# Substitutions in a minibinder against a DUF2630 family protein

The target is a DUF2630 family protein from Actinomycetota, or possibly one domain of it.

Target sequence: MTTQEIHTEIERASERRTELYRLLSEGHNPETAAELSELNARLDELWNEHRALRARMRFGDPEAIVKRARLEERLERAA

Starting binder: QTLAGFFIDFLREKLRQVEQGEMDKEEFQERASYALIDMPELQEARALAVRFVNGEVSEEEFAEESRRIRAGQ

Structure prediction before any mutation:
């Protein structure tokens, strides 16, 4: 998976998790609790992949990506 | 349990992982940011957890504030 694909999946799963928490706050639901458990396991997998990708792309972590974009802007202006 | 209560439980689990060395503070903050919804109770719970991981609140203060946030009051 690419960095963008991982971030998109994490965002989607995290929003779904919040919705499941909202449903559980309205009343106990075994099906919702089971889905939440499976979703938490998937999120752990996504974060494991994100961590491995981040380690491989130390030069491309989120902070480095922003710095790279700023550097590209400076190079364009220095022409 | 309230929505904030479930979110606090999630944050406490991740804080334990940080304390155990299974997750660094940078990953914790990133995971907490993805859980953030534009809802005051979730933002309050996140802020509490960040203060706790930075040593700005005691365990007793964290427990007391968590109960207040769970109550939604």
């Amino acid at each position: 998976m690419t960095t963008q694909e991982i971030h998109t999946e994490i965002e989607r799963a995290s929003e779904r998790r919040t919705e499941l928490y909202r449903l559980l706050s309205e009343g106990h639901n075994p099906e919702t609790a089971a889905e939440l458990s499976e979703l938490n396991a998937r999120l752990d997998e996504l974060w494991n992949e994100h961590r491995a990708l981040r380690a491989r792309m130390r030069f491309g972590d989120p902070e480095a990506i922003v710095k790279r974009a700023r550097l590209e802007e400076r190079l364009e202006r220095a022409a | 349990q309230t929505l904030a209560g479930f979110f606090i439980d999630f944050l406490r689990e991740k804080l334990r992982q940080v304390e155990q060395g299974e997750m660094d503070k940078e990953e914790f903050q990133e995971r907490a940011s993805y859980a953030l919804i534009d809802m005051p109770e979730l933002q309050e719970a996140r802020a509490l957890a960040v203060r706790f991981v930075n040593g700005e609140v005691s365990e007793e203060e964290f427990a007391e504030e968590s109960r207040r946030i769970r109550a939604g009051q």

All structures here, and the effects of all substitutions, come from computational prediction rather than measurement.

## Phenylalanine 6 to isoleucine and glutamate 27 to threonine

The first mutant changes Phe6 in the binder's first helix and Glu27 in its second. The starting design, our initial template, cannot be placed reliably on the target, so neither has assignable contacts. Evaluating the pair suggests poorer binding. The mutant's placement is also uncertain, and the two effects cannot be separated.

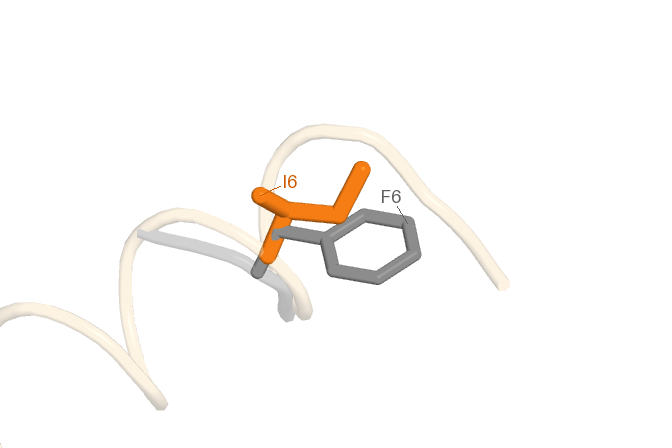
Phenylalanine 6 to isoleucine, with the old side chain (gray) overlaid on the new (orange) and no target residue, blue in other close-ups, near enough to draw. The close-ups each come from a single predicted structure, whose polar contacts are dashed; only those that persist from model to model count as bonds in the text.

## Glutamate 27 to glutamine

Glutamine keeps the size of binder Glu27 but removes its charge. Once it is in the sequence, predicted affinity is lower. No dependable pose emerges to explain why.

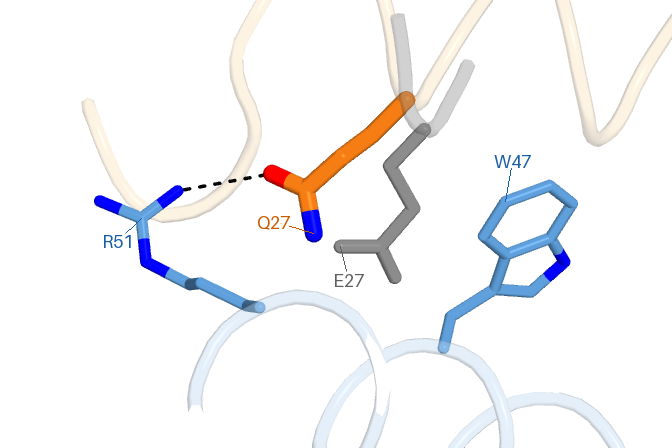
Glutamate 27 to glutamine, overlaid in the mutant's pose, with target Trp47 and Arg51.

## Glutamate 27 to arginine

Arginine reverses the charge at the same binder position. Modelled binding shows a loss relative to the template, again without interpretable contacts.

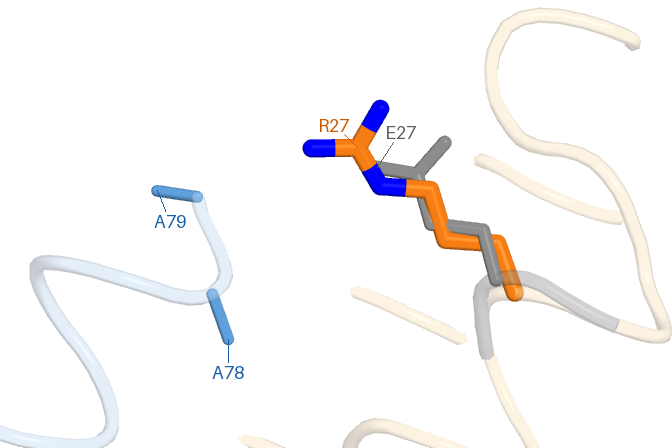
Glutamate 27 to arginine, overlaid in the mutant's pose, with target Ala78 and Ala79.

## Glutamate 27 to aspartate

Aspartate keeps the charge of binder Glu27 on a shorter side chain. The calculation suggests poorer binding. Charge alone seems insufficient here, though the docking remains unresolved.

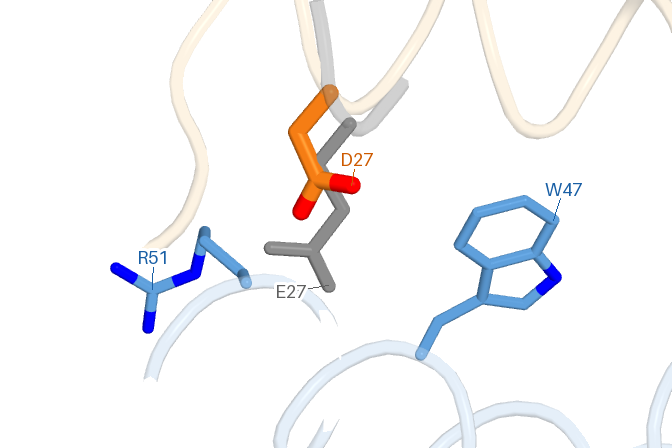
Glutamate 27 to aspartate, overlaid in the mutant's pose, with target Trp47 and Arg51.

## Arginine 31 to lysine

Binder Arg31 lies one turn further along the second helix, with no partner we can assign. With lysine there, also positive, affinity is expected to be lower. The complex is too uncertain to supply a reason.

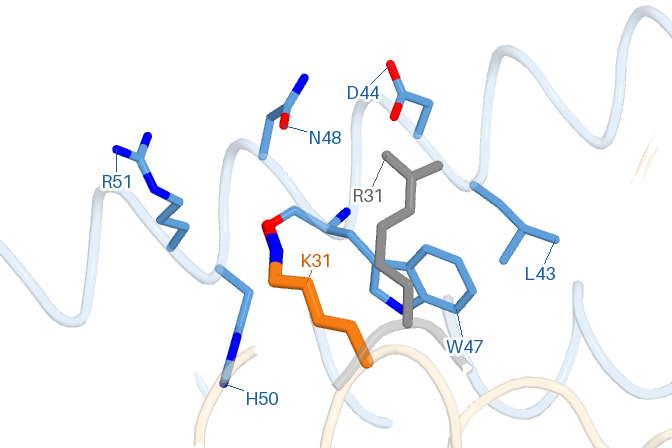
Arginine 31 to lysine, with target residues including Asp44, Trp47 and Arg51.

## Arginine 31 to alanine

Alanine strips binder Arg31 of its charge and most of its side chain. The computed result is a loss in binding against the template, and the binder still has no trustworthy placement.

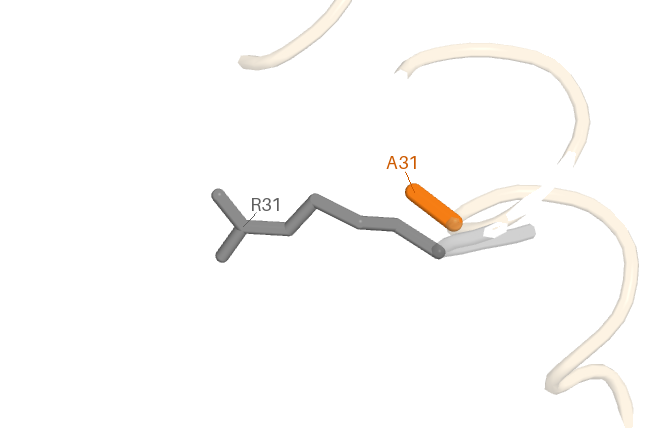
Arginine 31 to alanine, overlaid in the mutant's pose, with no target residue near enough to draw.

## Arginine 31 to glutamine

Glutamine replaces binder Arg31 with a neutral, polar side chain of medium length. The prediction points to far better binding, and this mutant becomes the template. There is now a credible complex, with Gln31 lying against target Trp47. Glutamine plausibly offers the indole more surface than alanine does, without bringing the positive charge of arginine or lysine to an arginine-rich target.

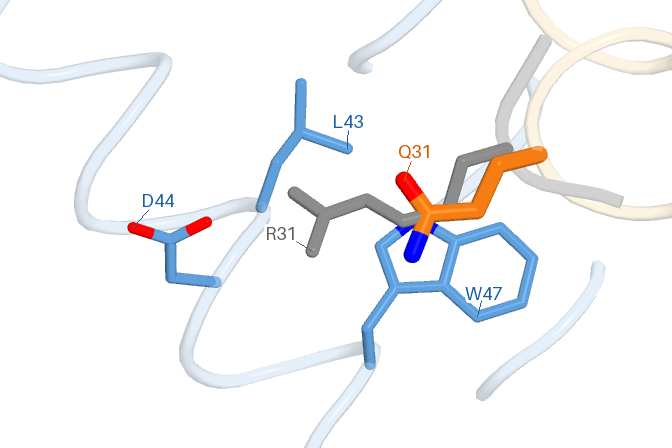
Arginine 31 to glutamine, with target Leu43, Asp44 and Trp47.

## Glutamine 29 to arginine

Gln29, in the binder's second helix, makes no consistent contact with the target. Once arginine is in its place, predicted affinity is essentially unchanged, so Gln29 stays. Arg29 only grazes target Leu71, while binder Val50 and Val53 meet target Ala78 and Leu75, respectively. These contacts near the target's C-terminus apparently add little.

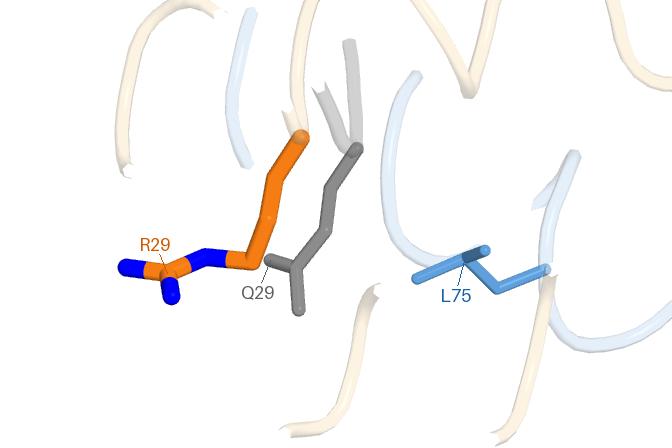
Glutamine 29 to arginine, with target Leu75.

## Aspartate 24 to glutamine and glutamate 30 to aspartate

Binder Asp24 sits in a loop without a regular partner, while Glu30, in the second helix, rests on target Trp47 and forms a salt bridge with target Arg54. Modelled binding shows a large loss relative to the template. The defined pose disappears. Aspartate may be too short for Glu30's contacts, and it is a poorer helix former, but the loop substitution could also be responsible.

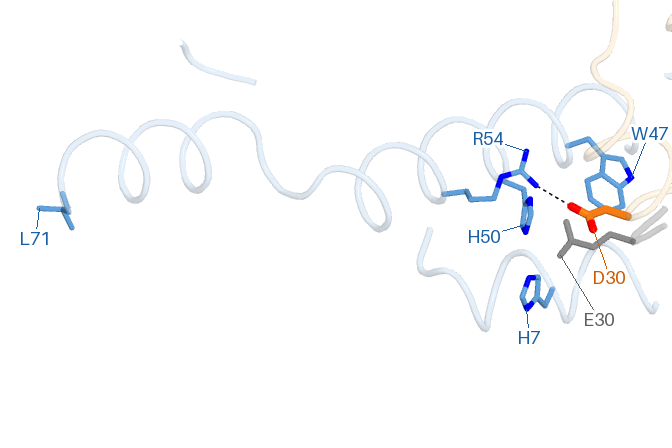
Glutamate 30 to aspartate, with target His7, Trp47, His50, Arg54 and Leu71.

## Phenylalanine 10 to methionine

Phe10, in the binder's first helix, leans on target Arg17. Evaluating methionine here suggests better binding, and it is carried forward. Met10 reaches both Arg17 and Tyr21 of the target, perhaps because a flexible chain fits there more easily than a rigid ring. Elsewhere, binder Glu30 gains a hydrogen bond to target His50, and binder Lys14 comes close to target Arg17, a potentially repulsive pairing.

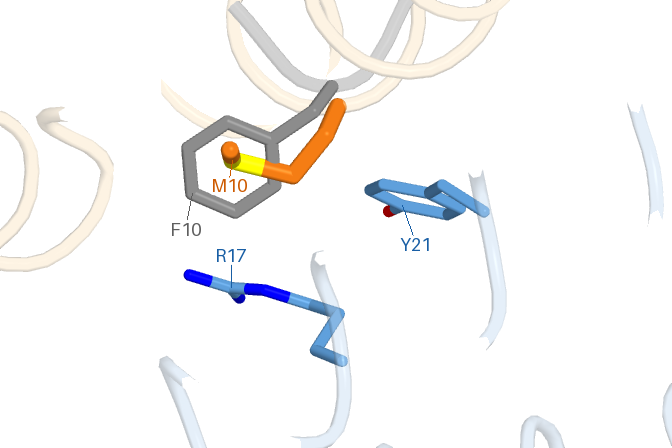
Phenylalanine 10 to methionine, with target Arg17 and Tyr21.

## Glutamate 30 to leucine and aspartate 38 to glycine

Binder Glu30 now touches target Trp47 and hydrogen-bonds to target His50, whereas Asp38, in a binder loop, has no lasting contact. With both substitutions in the sequence, predicted affinity is much higher, and this becomes the template.

Leu30 stays against target Trp47, and the Gly38 backbone hydrogen-bonds to target Arg22. Binder Glu26 gains salt bridges to target Arg54 and Arg58, and binder Tyr34 a hydrogen bond to target His7, though binder Ile37 stops packing against target Thr18. Glycine may let the loop turn its backbone toward the target, but this mutant alone cannot apportion the credit.

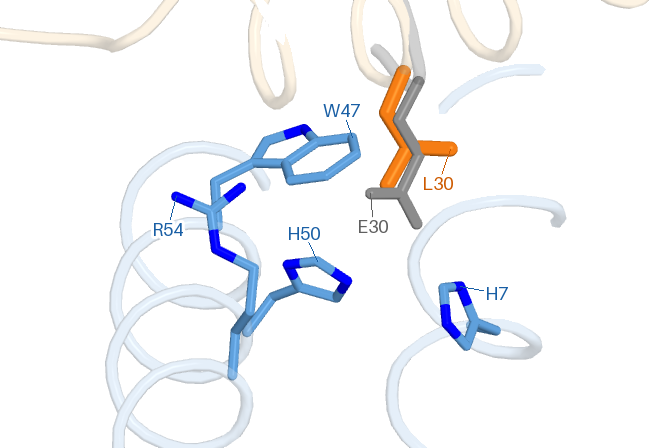
Glutamate 30 to leucine, with target His7, Trp47, His50 and Arg54.

## Glutamate 22 to alanine and isoleucine 37 to methionine

Both positions are in binder loops. Glu22 just brushes target Arg51, while Ile37 packs against target Glu11 and Glu15 and makes a backbone hydrogen bond to target Thr18. Computed binding falls far below the template's. Ala22 still brushes the same arginine, but Met37 retains only the Glu11 contact. That makes position 37 the likelier cause, although it is not isolated here.

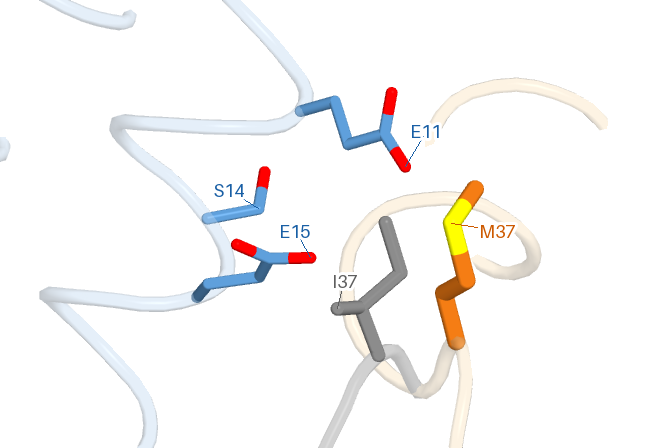
Isoleucine 37 to methionine, with target Glu11, Ser14 and Glu15.

## Threonine 2 to serine

Thr2, in the binder's N-terminal loop, makes glancing contact with target Ser25. The calculation suggests about the same binding with serine, and the template is kept. Ser2 touches just as lightly, so threonine's methyl group seems dispensable. The salt bridge from binder Glu26 to target Arg54 drops out at no evident cost.

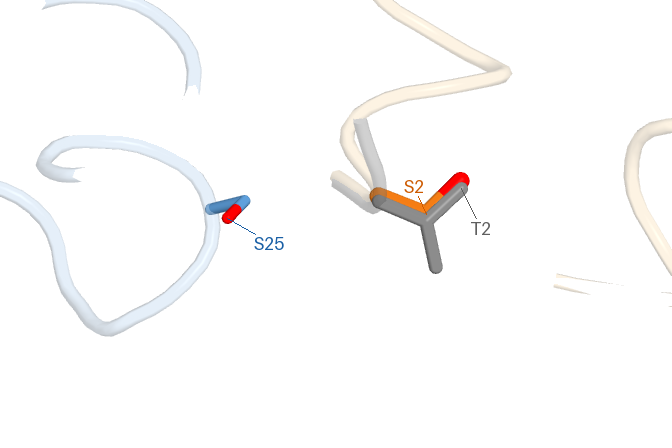
Threonine 2 to serine, with target Ser25.

## Leucine 30 to glutamate

Binder Leu30, which lies against target Trp47, reverts to glutamate while Gly38 remains. With glutamate restored, expected affinity is about unchanged, and the template keeps leucine. Glu30 still contacts Trp47, hydrogen-bonds to target His7 and His50, and pairs with target Arg54. Binder Glu26 and Tyr34 lose their respective bonds to Arg54 and His7, so the exchanges may cancel. This implies that Gly38 supplies most of the earlier double mutant's gain.

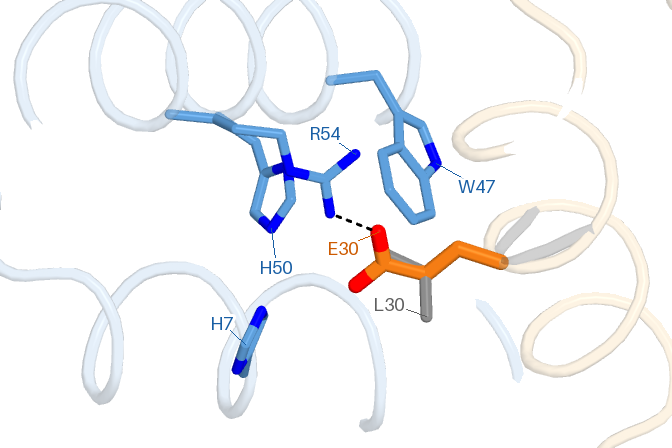
Leucine 30 to glutamate, with target His7, Trp47, His50 and Arg54.

## Glutamate 27 to aspartate, on the current template

Binder Glu27 now has a defined partner, forming a salt bridge with target Arg51. For the aspartate mutant, the modelled result is a large loss in binding. Asp27 nevertheless keeps the bridge. Binder Tyr34 loses its hydrogen bond to target His7, while binder Ile37 and Met39 pick up target Ser14 and Tyr21, respectively. The shorter acid may pull the binder out of register, but these contacts hardly explain so large a drop.

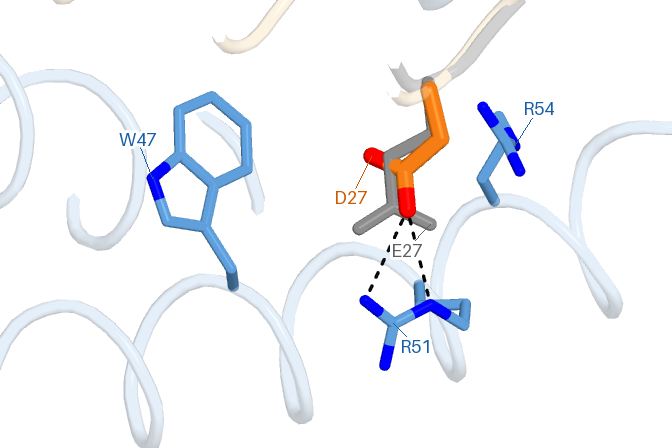
Glutamate 27 to aspartate, overlaid in the mutant's pose, with target Trp47, Arg51 and Arg54.

## Isoleucine 37 to lysine

Binder Ile37 lies across target Glu11 and Glu15, its backbone bonded to target Thr18. Evaluating lysine here suggests poorer binding. Lys37 does form a salt bridge with Glu11, but the other contacts go, as does the bond from binder Gly38 to target Arg22. Binder Met10 also leaves target Arg17 and Tyr21, while binder Phe7 settles on target Thr18 and Tyr21. Despite the acidic surroundings, a branched hydrophobic residue seems to seat this loop better.

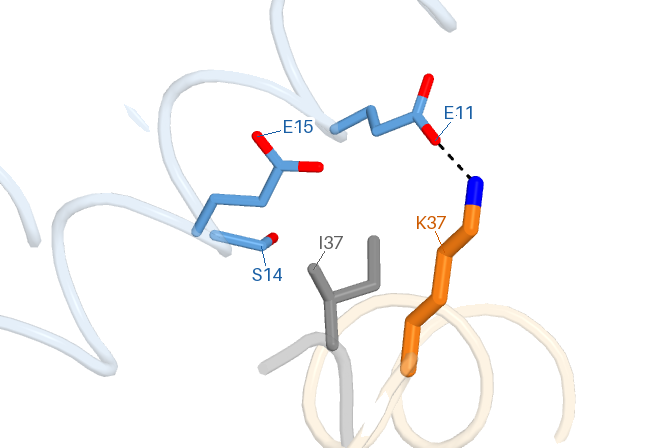
Isoleucine 37 to lysine, with target Glu11, Ser14 and Glu15.

## Glutamate 27 to lysine and glutamate 41 to histidine

Binder Glu27 pairs with target Arg51, and Glu41, in a binder loop, with target Arg22. Once both are replaced, predicted affinity is much lower. No reliable pose survives. Repulsion between Lys27 and target Arg51 is a reasonable suspect, though His41 may contribute.

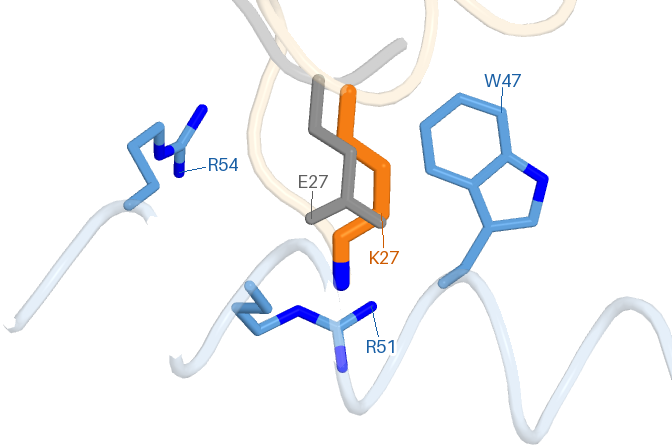
Glutamate 27 to lysine, laid onto the template's pose, with target Trp47, Arg51 and Arg54.

## Glutamate 41 to glutamine

This substitution neutralizes binder Glu41, the salt-bridge partner of target Arg22. Computed binding is roughly at parity with the template, which stays. Gln41 finds no steady partner, and binder Glu26 loses its bridge to target Arg54. Neither ion pair appears essential, perhaps because water competes well for such charges.

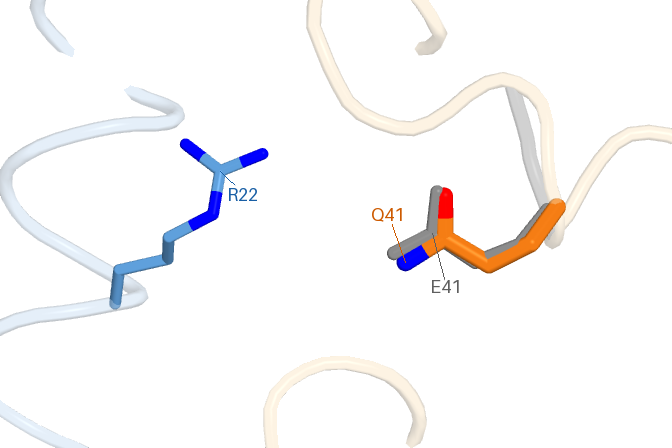
Glutamate 41 to glutamine, with target Arg22.

## Threonine 2 to leucine

Binder Thr2, which only skims target Ser25, becomes larger and hydrophobic. The prediction points to far poorer binding. Leu2 packs more fully against Ser25, but a small polar residue probably offers leucine little reward. Since serine is tolerated at binder position 2, bulk or the missing hydroxyl may matter, though the contacts leave the size of the loss unexplained.

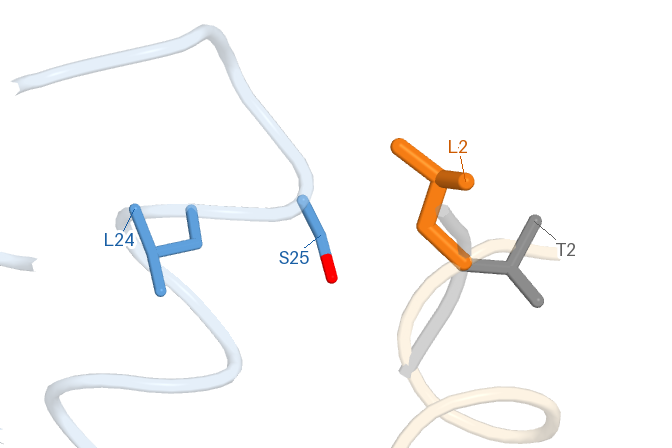
Threonine 2 to leucine, overlaid in the mutant's pose, with target Leu24 and Ser25.

## The final design and what the target wants

The best design carries phenylalanine 10 to methionine, glutamate 30 to leucine, arginine 31 to glutamine and aspartate 38 to glycine. It has a confidently modelled interface and is predicted to bind far better than the start.

Final binder: QTLAGFFIDMLREKLRQVEQGEMDKEEFQLQASYALIGMPELQEARALAVRFVNGEVSEEEFAEESRRIRAGQ

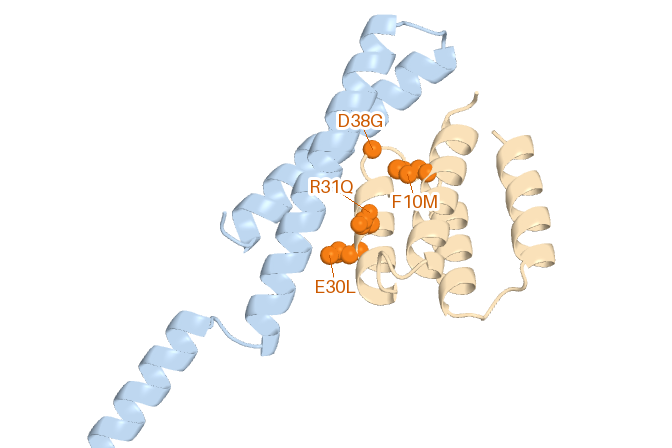
The final complex, with the target pale blue, the binder pale orange and the substituted side chains as orange spheres.

The predictions favor a second helix that covers target Trp47, with glutamine at binder position 31 and either leucine or glutamate at 30. Binder Tyr34, never varied, spans target His7, Ile10, Glu11 and Trp47. Alongside, binder Asp24, Glu26 and Glu27 face the target's basic patch of Arg51, Arg54 and Arg58. Position 27 appears to need both the charge and the reach of glutamate.

In the following loop, the preference is for isoleucine at 37 and glycine at 38, whose backbones bond to target Thr18 and Arg22. On the binder's first helix, flexible Met10 is favored, joining the binder's Leu3 and Phe6 around target Tyr21. Position 2 does best small and polar, while the charge at 41 seems optional.

The predictions argue against a positive residue or alanine at binder position 31, any of the tested replacements at 27, lysine at 37 and leucine at 2. Aspartate at 30 and methionine at 37 are also suspect, though each appears only in a double mutant.